Q: The target is an integration host factor-like helix-two turn-helix domain-containing protein from Rhodococcus, possibly just one domain of it: MPDLSAEQRADARRVALEARTVRARALTEISAGRWTVPRLLAAAQAERALARTKVEAVLRALPGVGPVGSRVLLARAGIAENRRVGALTERQRRSLTEITEYPIRWRSDRIG

The starting design is a 94-residue minibinder: GMFGVSYSEAVEALQKLLKEVMEQKKKDGPSWKEAERFLEEAKKAEDDAEAREKLMEEIREFLRRNAGDQDLQDIMGALLEILEDKQEEDRRRQ

Predicted structure:
Amino acid sequence: MPDLSAEQRADARRVALEARTVRARALTEISAGRWTVPRLLAAAQAERALARTKVEAVLRALPGVGPVGSRVLLARAGIAENRRVGALTERQRRSLTEITEYPIRWRSDRIG
Amino acid sequence: GMFGVSYSEAVEALQKLLKEVMEQKKKDGPSWKEAERFLEEAKKAEDDAEAREKLMEEIREFLRRNAGDQDLQDIMGALLEILEDKQEEDRRRQ
């Protein structure tokens, strides 16, 4: 069968770039504190690029949460490390909301 | 109260995470071995409130001693919170 045309390849690259741009903006909003995690979860209902974002990546965007910290949060919420936002169950969405809107006590106490 | 996971599930998940971090970053120093011990003790202490209380005090001191290691802070801080939640849960059931 014939390969994809040059135009088809260019269109695929454009769509992929747009998706990465949408994800990068949302993660920047999280890092800046302008979006909450629940805000991003809600936006993902209408944005496929956000629905396809790994939950780990969202958590790593939070201030003070590094690669190990995000995995700790996933473990506490019962969410697999490769889970994407759009694949979260209703229970997992609630758990993620709770864990990200109520800072870990030991971190808050240590800073205060 | 562990965001929809049991005490044993949460402790086991942290135990697996600690092991993976130690392998990936080639960590085997005394503090990392102590963290392994804390997680194993927590696993055994699910039904022993006195053991959990003693462990919580050891972990608090550990966190002070290891303030400069963010990975140990993240993992052991979460274990401390799990232990604290379990102590509160048991008090409410009495």

How does it sit on the target?

A: Binder helix 1 lays A13, L14 and L17 against the target helix bearing R71, V72 and A75, while binder E20 pairs with target R71. Binder helix 4 runs from target V68 and G69 to R76 and R105, and a binder loop sets F3 against target R76, E98 and I99. All structures and binding outcomes here are computational estimates, not measurements.

Q: What happens with F to L at position 3?

A: Besides that packing, binder F3 makes a backbone hydrogen bond to target S95. The variant scores below the starting design. Leucine keeps the same partners and the hydrogen bond, so the contacts alone don't explain the drop, though a broad aromatic ring may fill the site better.

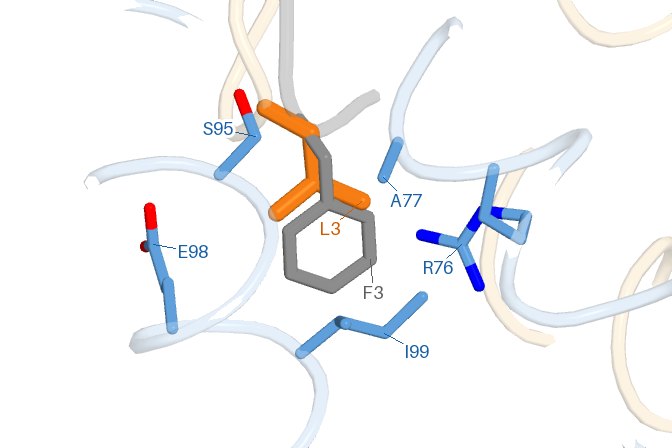
F to L at position 3, with the old side chain gray, the new one orange, and target residues including R76, E98 and I99 blue. The close-ups each come from a single predicted structure, whose polar contacts are dashed; the discussion ignores those that don't recur across predictions.

Q: And A to L at position 78?

A: Binder A78, in helix 4, only grazes target V72, R76 and W106. Leucine is predicted to be severely damaging. No reliable bound arrangement emerges, perhaps because the gap is too narrow for a larger side chain.

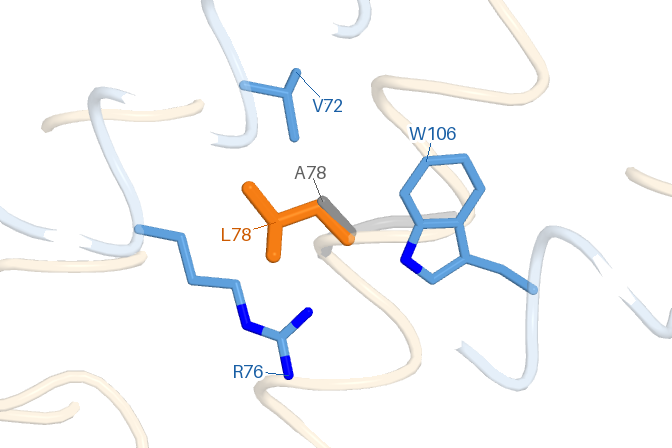
A to L at position 78, beside target V72, R76 and W106.

Q: What about F to M at position 3?

A: This again replaces the ring lying against target R76, E98 and I99, and it is predicted to impair binding. Methionine keeps target R76, I99 and the S95 hydrogen bond but loses E98, while binder D74 gains contact with target W106. Taken with the leucine result, this suggests that hydrophobicity alone cannot replace phenylalanine's shape.

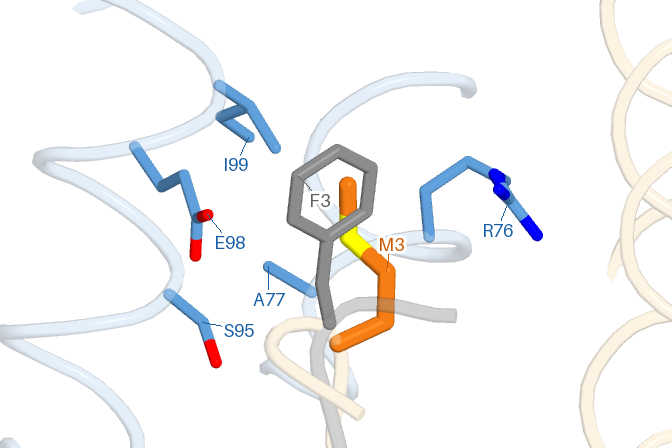
F to M at position 3, near target R76, S95, E98 and I99.

Q: How does L to V at position 17 fare with E to M at position 81?

A: Binder L17 rests on target R71 and V72, and binder E81, in helix 4, forms a salt bridge with target R76. The pair is predicted to be tolerated, with no clear gain, so the starting design remains the current lead. Valine hardly reaches the target, methionine lies against target R76 and W106, binder L63 gains target W106, and binder I82 loses target R76. New nonpolar contact may offset the losses, but neither edit is seen alone.

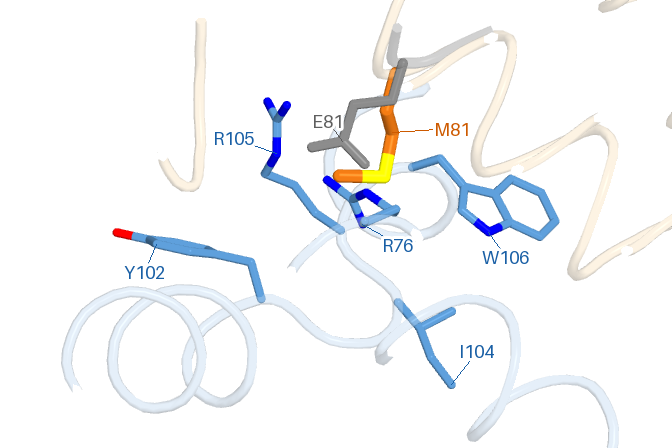
E to M at position 81, with target R76, R105 and W106.

Q: What comes of D to R at position 71 plus D to V at position 74?

A: In helix 4, binder D71 touches target V68, while binder D74 sits against target G69 and hydrogen-bonds to its backbone. This variant scores far below the current lead and has no dependable placement. Valine's side chain cannot make that bond, and removing acids while adding arginine probably suits an arginine-rich surface poorly. Either edit could be responsible.

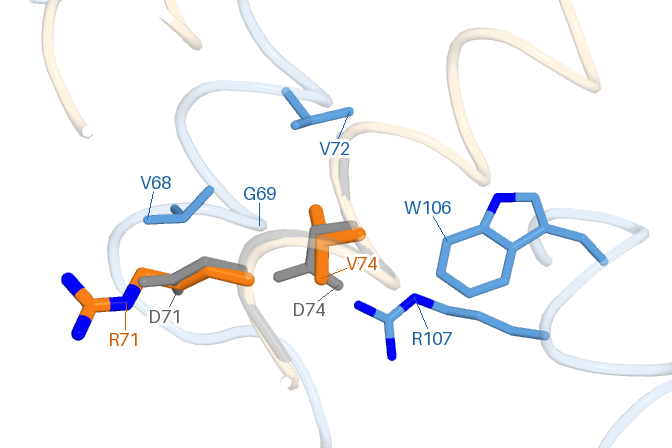
D to R at position 71 and D to V at position 74, overlaid on the earlier design's pose near target V68, G69 and W106.

Q: Back at position 78, what does A to E do?

A: The alanine lightly brushes target V72, R76 and W106. Glutamate is predicted to impair binding greatly, leaving the complex uncertain despite the nearby arginine. Since both a charged and a nonpolar replacement fare so badly, size is the likelier problem.

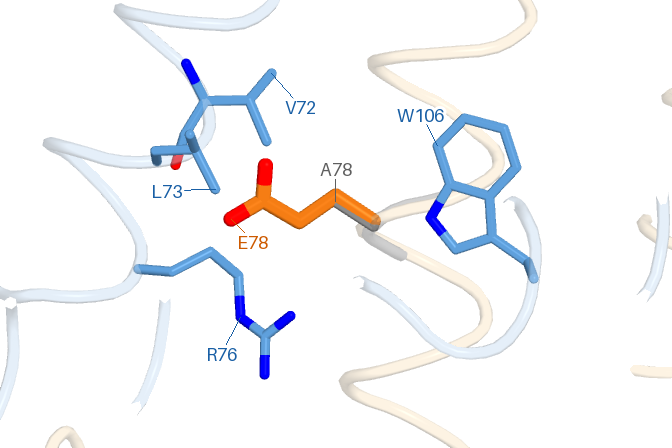
A to E at position 78, overlaid on the earlier design's pose beside target V72, R76 and W106.

Q: And D to L at position 74?

A: This edits the aspartate bonded to the backbone of target G69, now on its own. The predicted damage is large, and the binder cannot be placed with confidence. Leucine is similarly branched but nonpolar, so the lost hydrogen bond is a plausible cause.

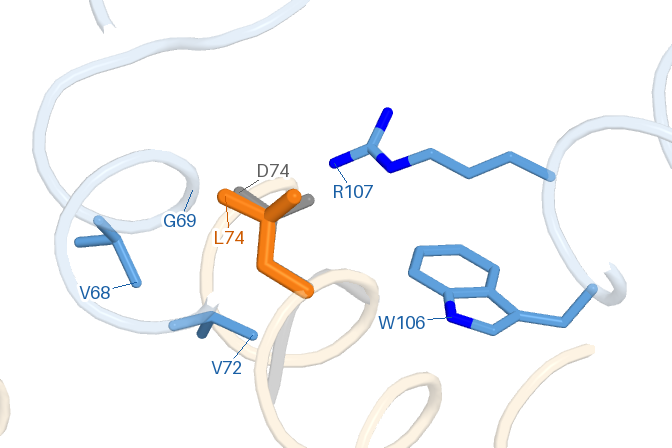
D to L at position 74, overlaid on the earlier design's pose near target V68, G69 and V72.

Q: What about D to E at position 74?

A: The same aspartate against target G69 gives way to an acid one carbon longer. The variant scores far below the current lead, with no trustworthy contacts to inspect. Charge alone seems insufficient, and aspartate's short reach may be what fits it to the target backbone.

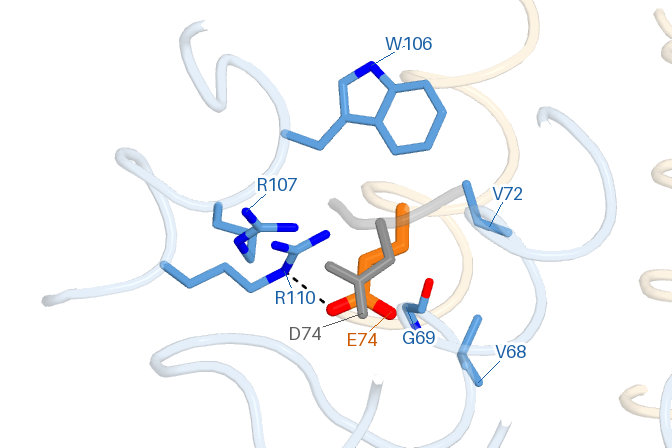
D to E at position 74, with target G69, W106, R107 and R110.

Q: How about D to K at position 71 with D to E at position 85?

A: Binder D71 meets target V68, and farther along helix 4, D85 forms salt bridges with target R76 and R105. Together the edits are predicted to be highly damaging, and how the chains meet becomes unclear. The charge reversal or a poorer fit of the longer acid between the arginines could be at fault.

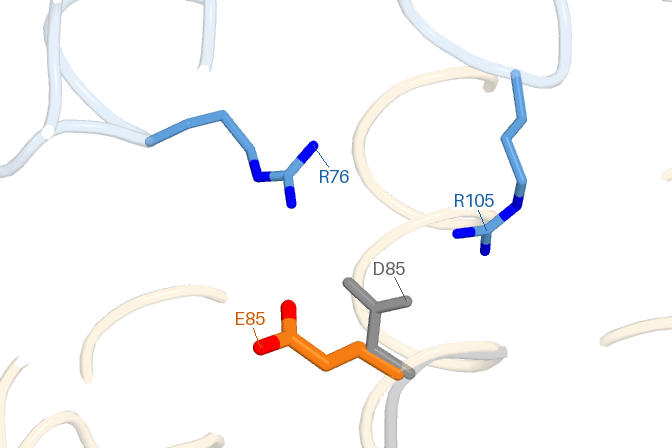
D to E at position 85, overlaid on the earlier design's pose with target R76 and R105.

Q: What does G to L at position 4 do?

A: Binder G4, in the loop beside F3, scarcely touches target R91 and S95. Leucine scores below the current lead. It settles against both residues, but binder F3 loses its hydrogen bond to target S95 and its packing with E98 and I99. Glycine's small size or flexibility probably helps seat its neighbour.

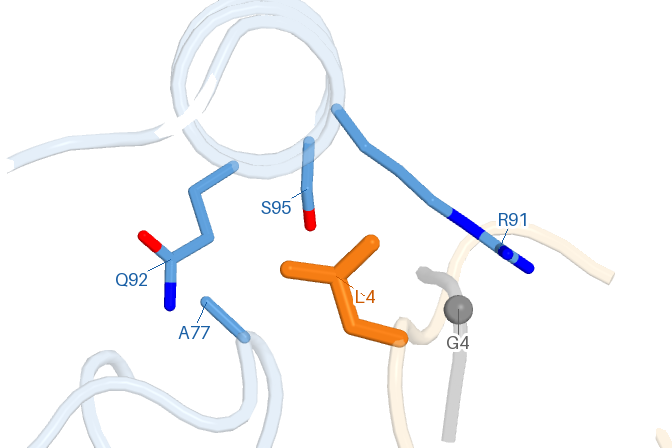
G to L at position 4, near target R91, Q92 and S95.

Q: And V to A at position 21 with I to V at position 82?

A: Binder V21, in helix 1, skims target V68 and R71, while binder I82, in helix 4, leans on target R76. Shortening both is predicted to impair binding sharply. No convincing complex results, possibly because support is lost at the interface or within the binder, and the two effects cannot be separated.

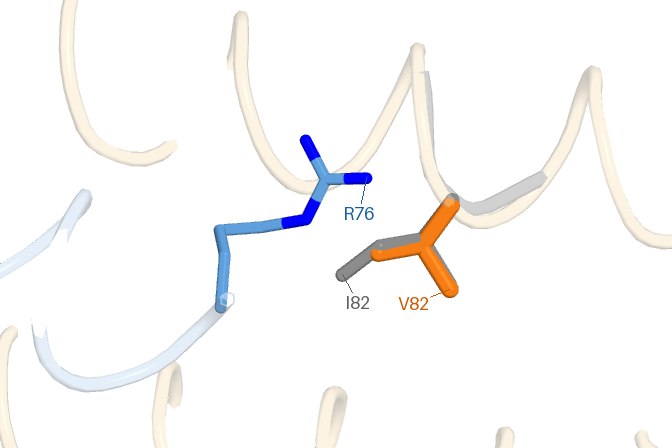
I to V at position 82, overlaid on the earlier design's pose beside target R76.

Q: What follows from E to Y at position 20 and D to Q at position 71?

A: Binder E20 pairs with target R71 but also lies near the like charge of target E81, and binder D71 touches target V68. The variant scores far below the current lead and lacks a reliable pose. Losing the salt bridge may outweigh any relief of repulsion. Every variant that edits binder D71 also fares badly, though always with a second edit present.

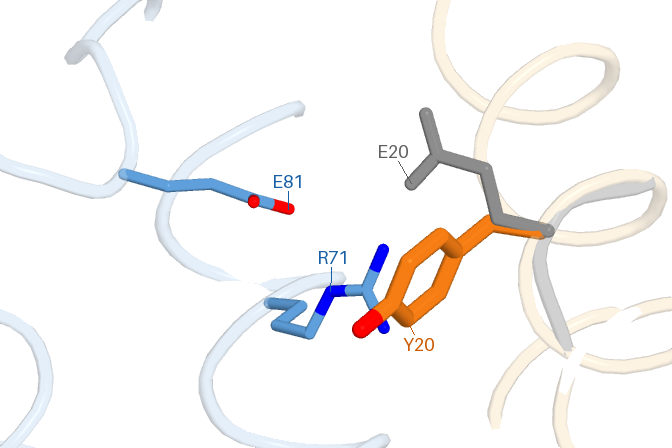
E to Y at position 20, overlaid on the earlier design's pose with target R71 and E81.

Q: What about V to I at position 5 and E to M at position 84?

A: Binder V5, in the loop, makes glancing contact with target A75 through G78, while binder E84, in helix 4, has no consistent target partner. The pair is predicted to be advantageous, and both edits carry forward in the current lead. Isoleucine reaches target R76 and G78, methionine finds no steady contact, and binder E81 gains a hydrogen bond to the backbone of target R105. Fuller loop packing may help, but so might an indirect effect from position 84.

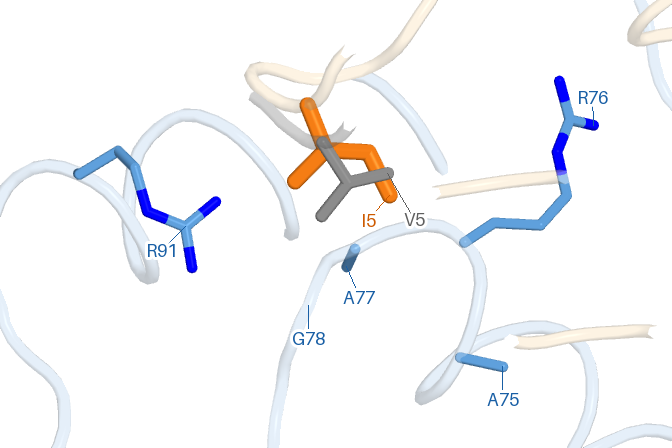
V to I at position 5, with target A75, R76, A77 and G78.

Q: How does A to V at position 13 fare?

A: Binder A13, in helix 1, sits directly against target A75. Valine is predicted to be strongly damaging relative to the current lead, and the binder's position becomes uncertain. The helices probably approach too closely here to admit a branched side chain.

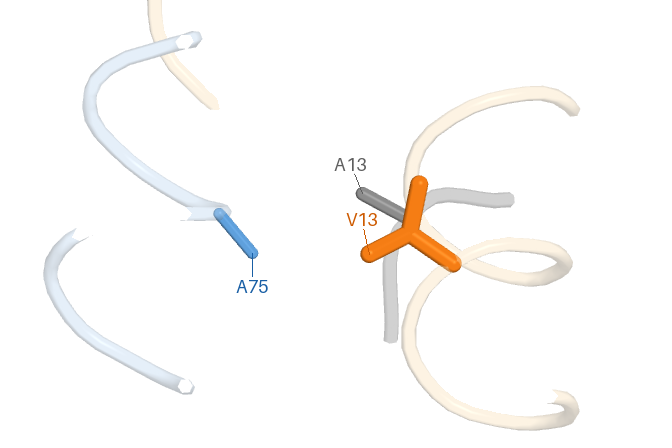
A to V at position 13, facing target A75.

Q: And Q to E at position 24?

A: In the current lead, binder Q24 on helix 1 hydrogen-bonds to target R71. The edit is predicted to improve binding and is kept. Glutamate forms a salt bridge with that arginine, likely adding charge attraction with little change in shape. Binder I5 meanwhile loses its contact with target R76.

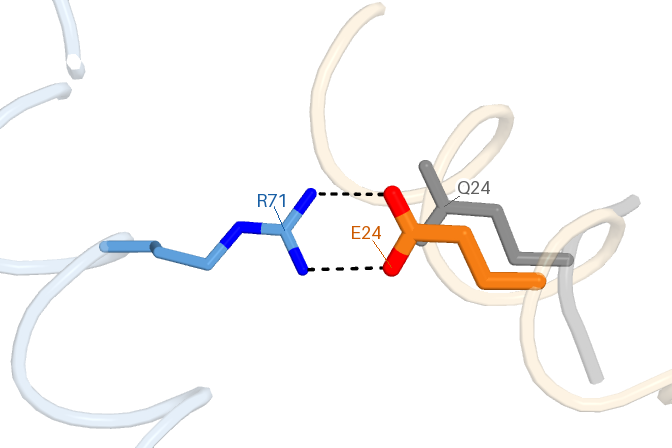
Q to E at position 24, beside target R71.

Q: What happens with R to M at position 64?

A: Binder R64, in helix 3, has no lasting contact with the target. The variant scores about level with the current lead and is not adopted. Methionine makes no steady contact either, which may be why the swap matters little.

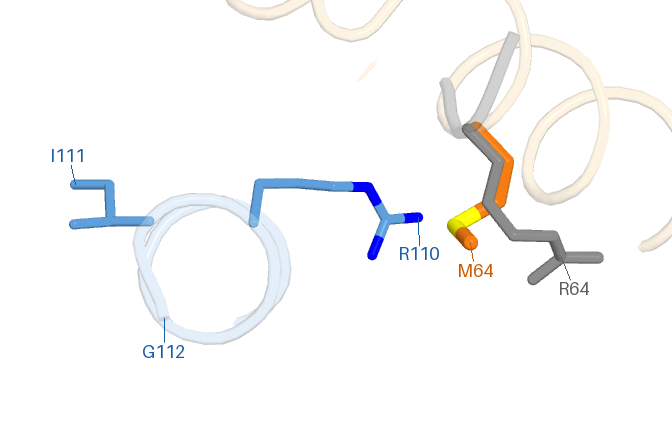
R to M at position 64, with target R110, I111 and G112.

Q: Which design is best overall?

A: It combines V to I at position 5, Q to E at position 24 and E to M at position 84. It scores far above the starting design, with a confidently predicted interface, and its sequence is: GMFGISYSEAVEALQKLLKEVMEEKKKDGPSWKEAERFLEEAKKAEDDAEAREKLMEEIREFLRRNAGDQDLQDIMGALLEILMDKQEEDRRRQ

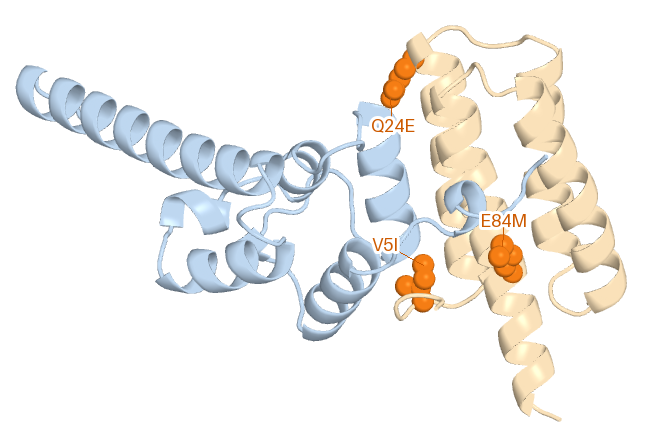
The whole final complex, with the target pale blue, the binder pale orange and the side chains that differ from the start as orange spheres.

Q: So what does this target want from a binder?

A: The predictions favor acids facing its arginines: binder E20 and E24 at target R71, binder E81 and D85 at target R76, and binder D85 and E88 at target R105. Alongside these, binder L14, L17, V21 and I75 cover the nonpolar patch at target V68 and V72, binder I82 rests on target R76, and binder L63, Q73 and E81 meet target W106. There is some latitude, since valine at binder position 17 and methionine at 81 are tolerated together.

In the binder's loop, they favor phenylalanine at 3 and glycine at 4, with isoleucine at 5 supported only in company with methionine at 84. In its helices, they favor aspartate at 74 for the backbone of target G69, and alanine at 13 and 78. They argue against enlarging those alanines, lengthening D74 or making it nonpolar, and shortening V21 and I82 together. Replacing binder D71 also looks risky, though that evidence comes only from paired edits.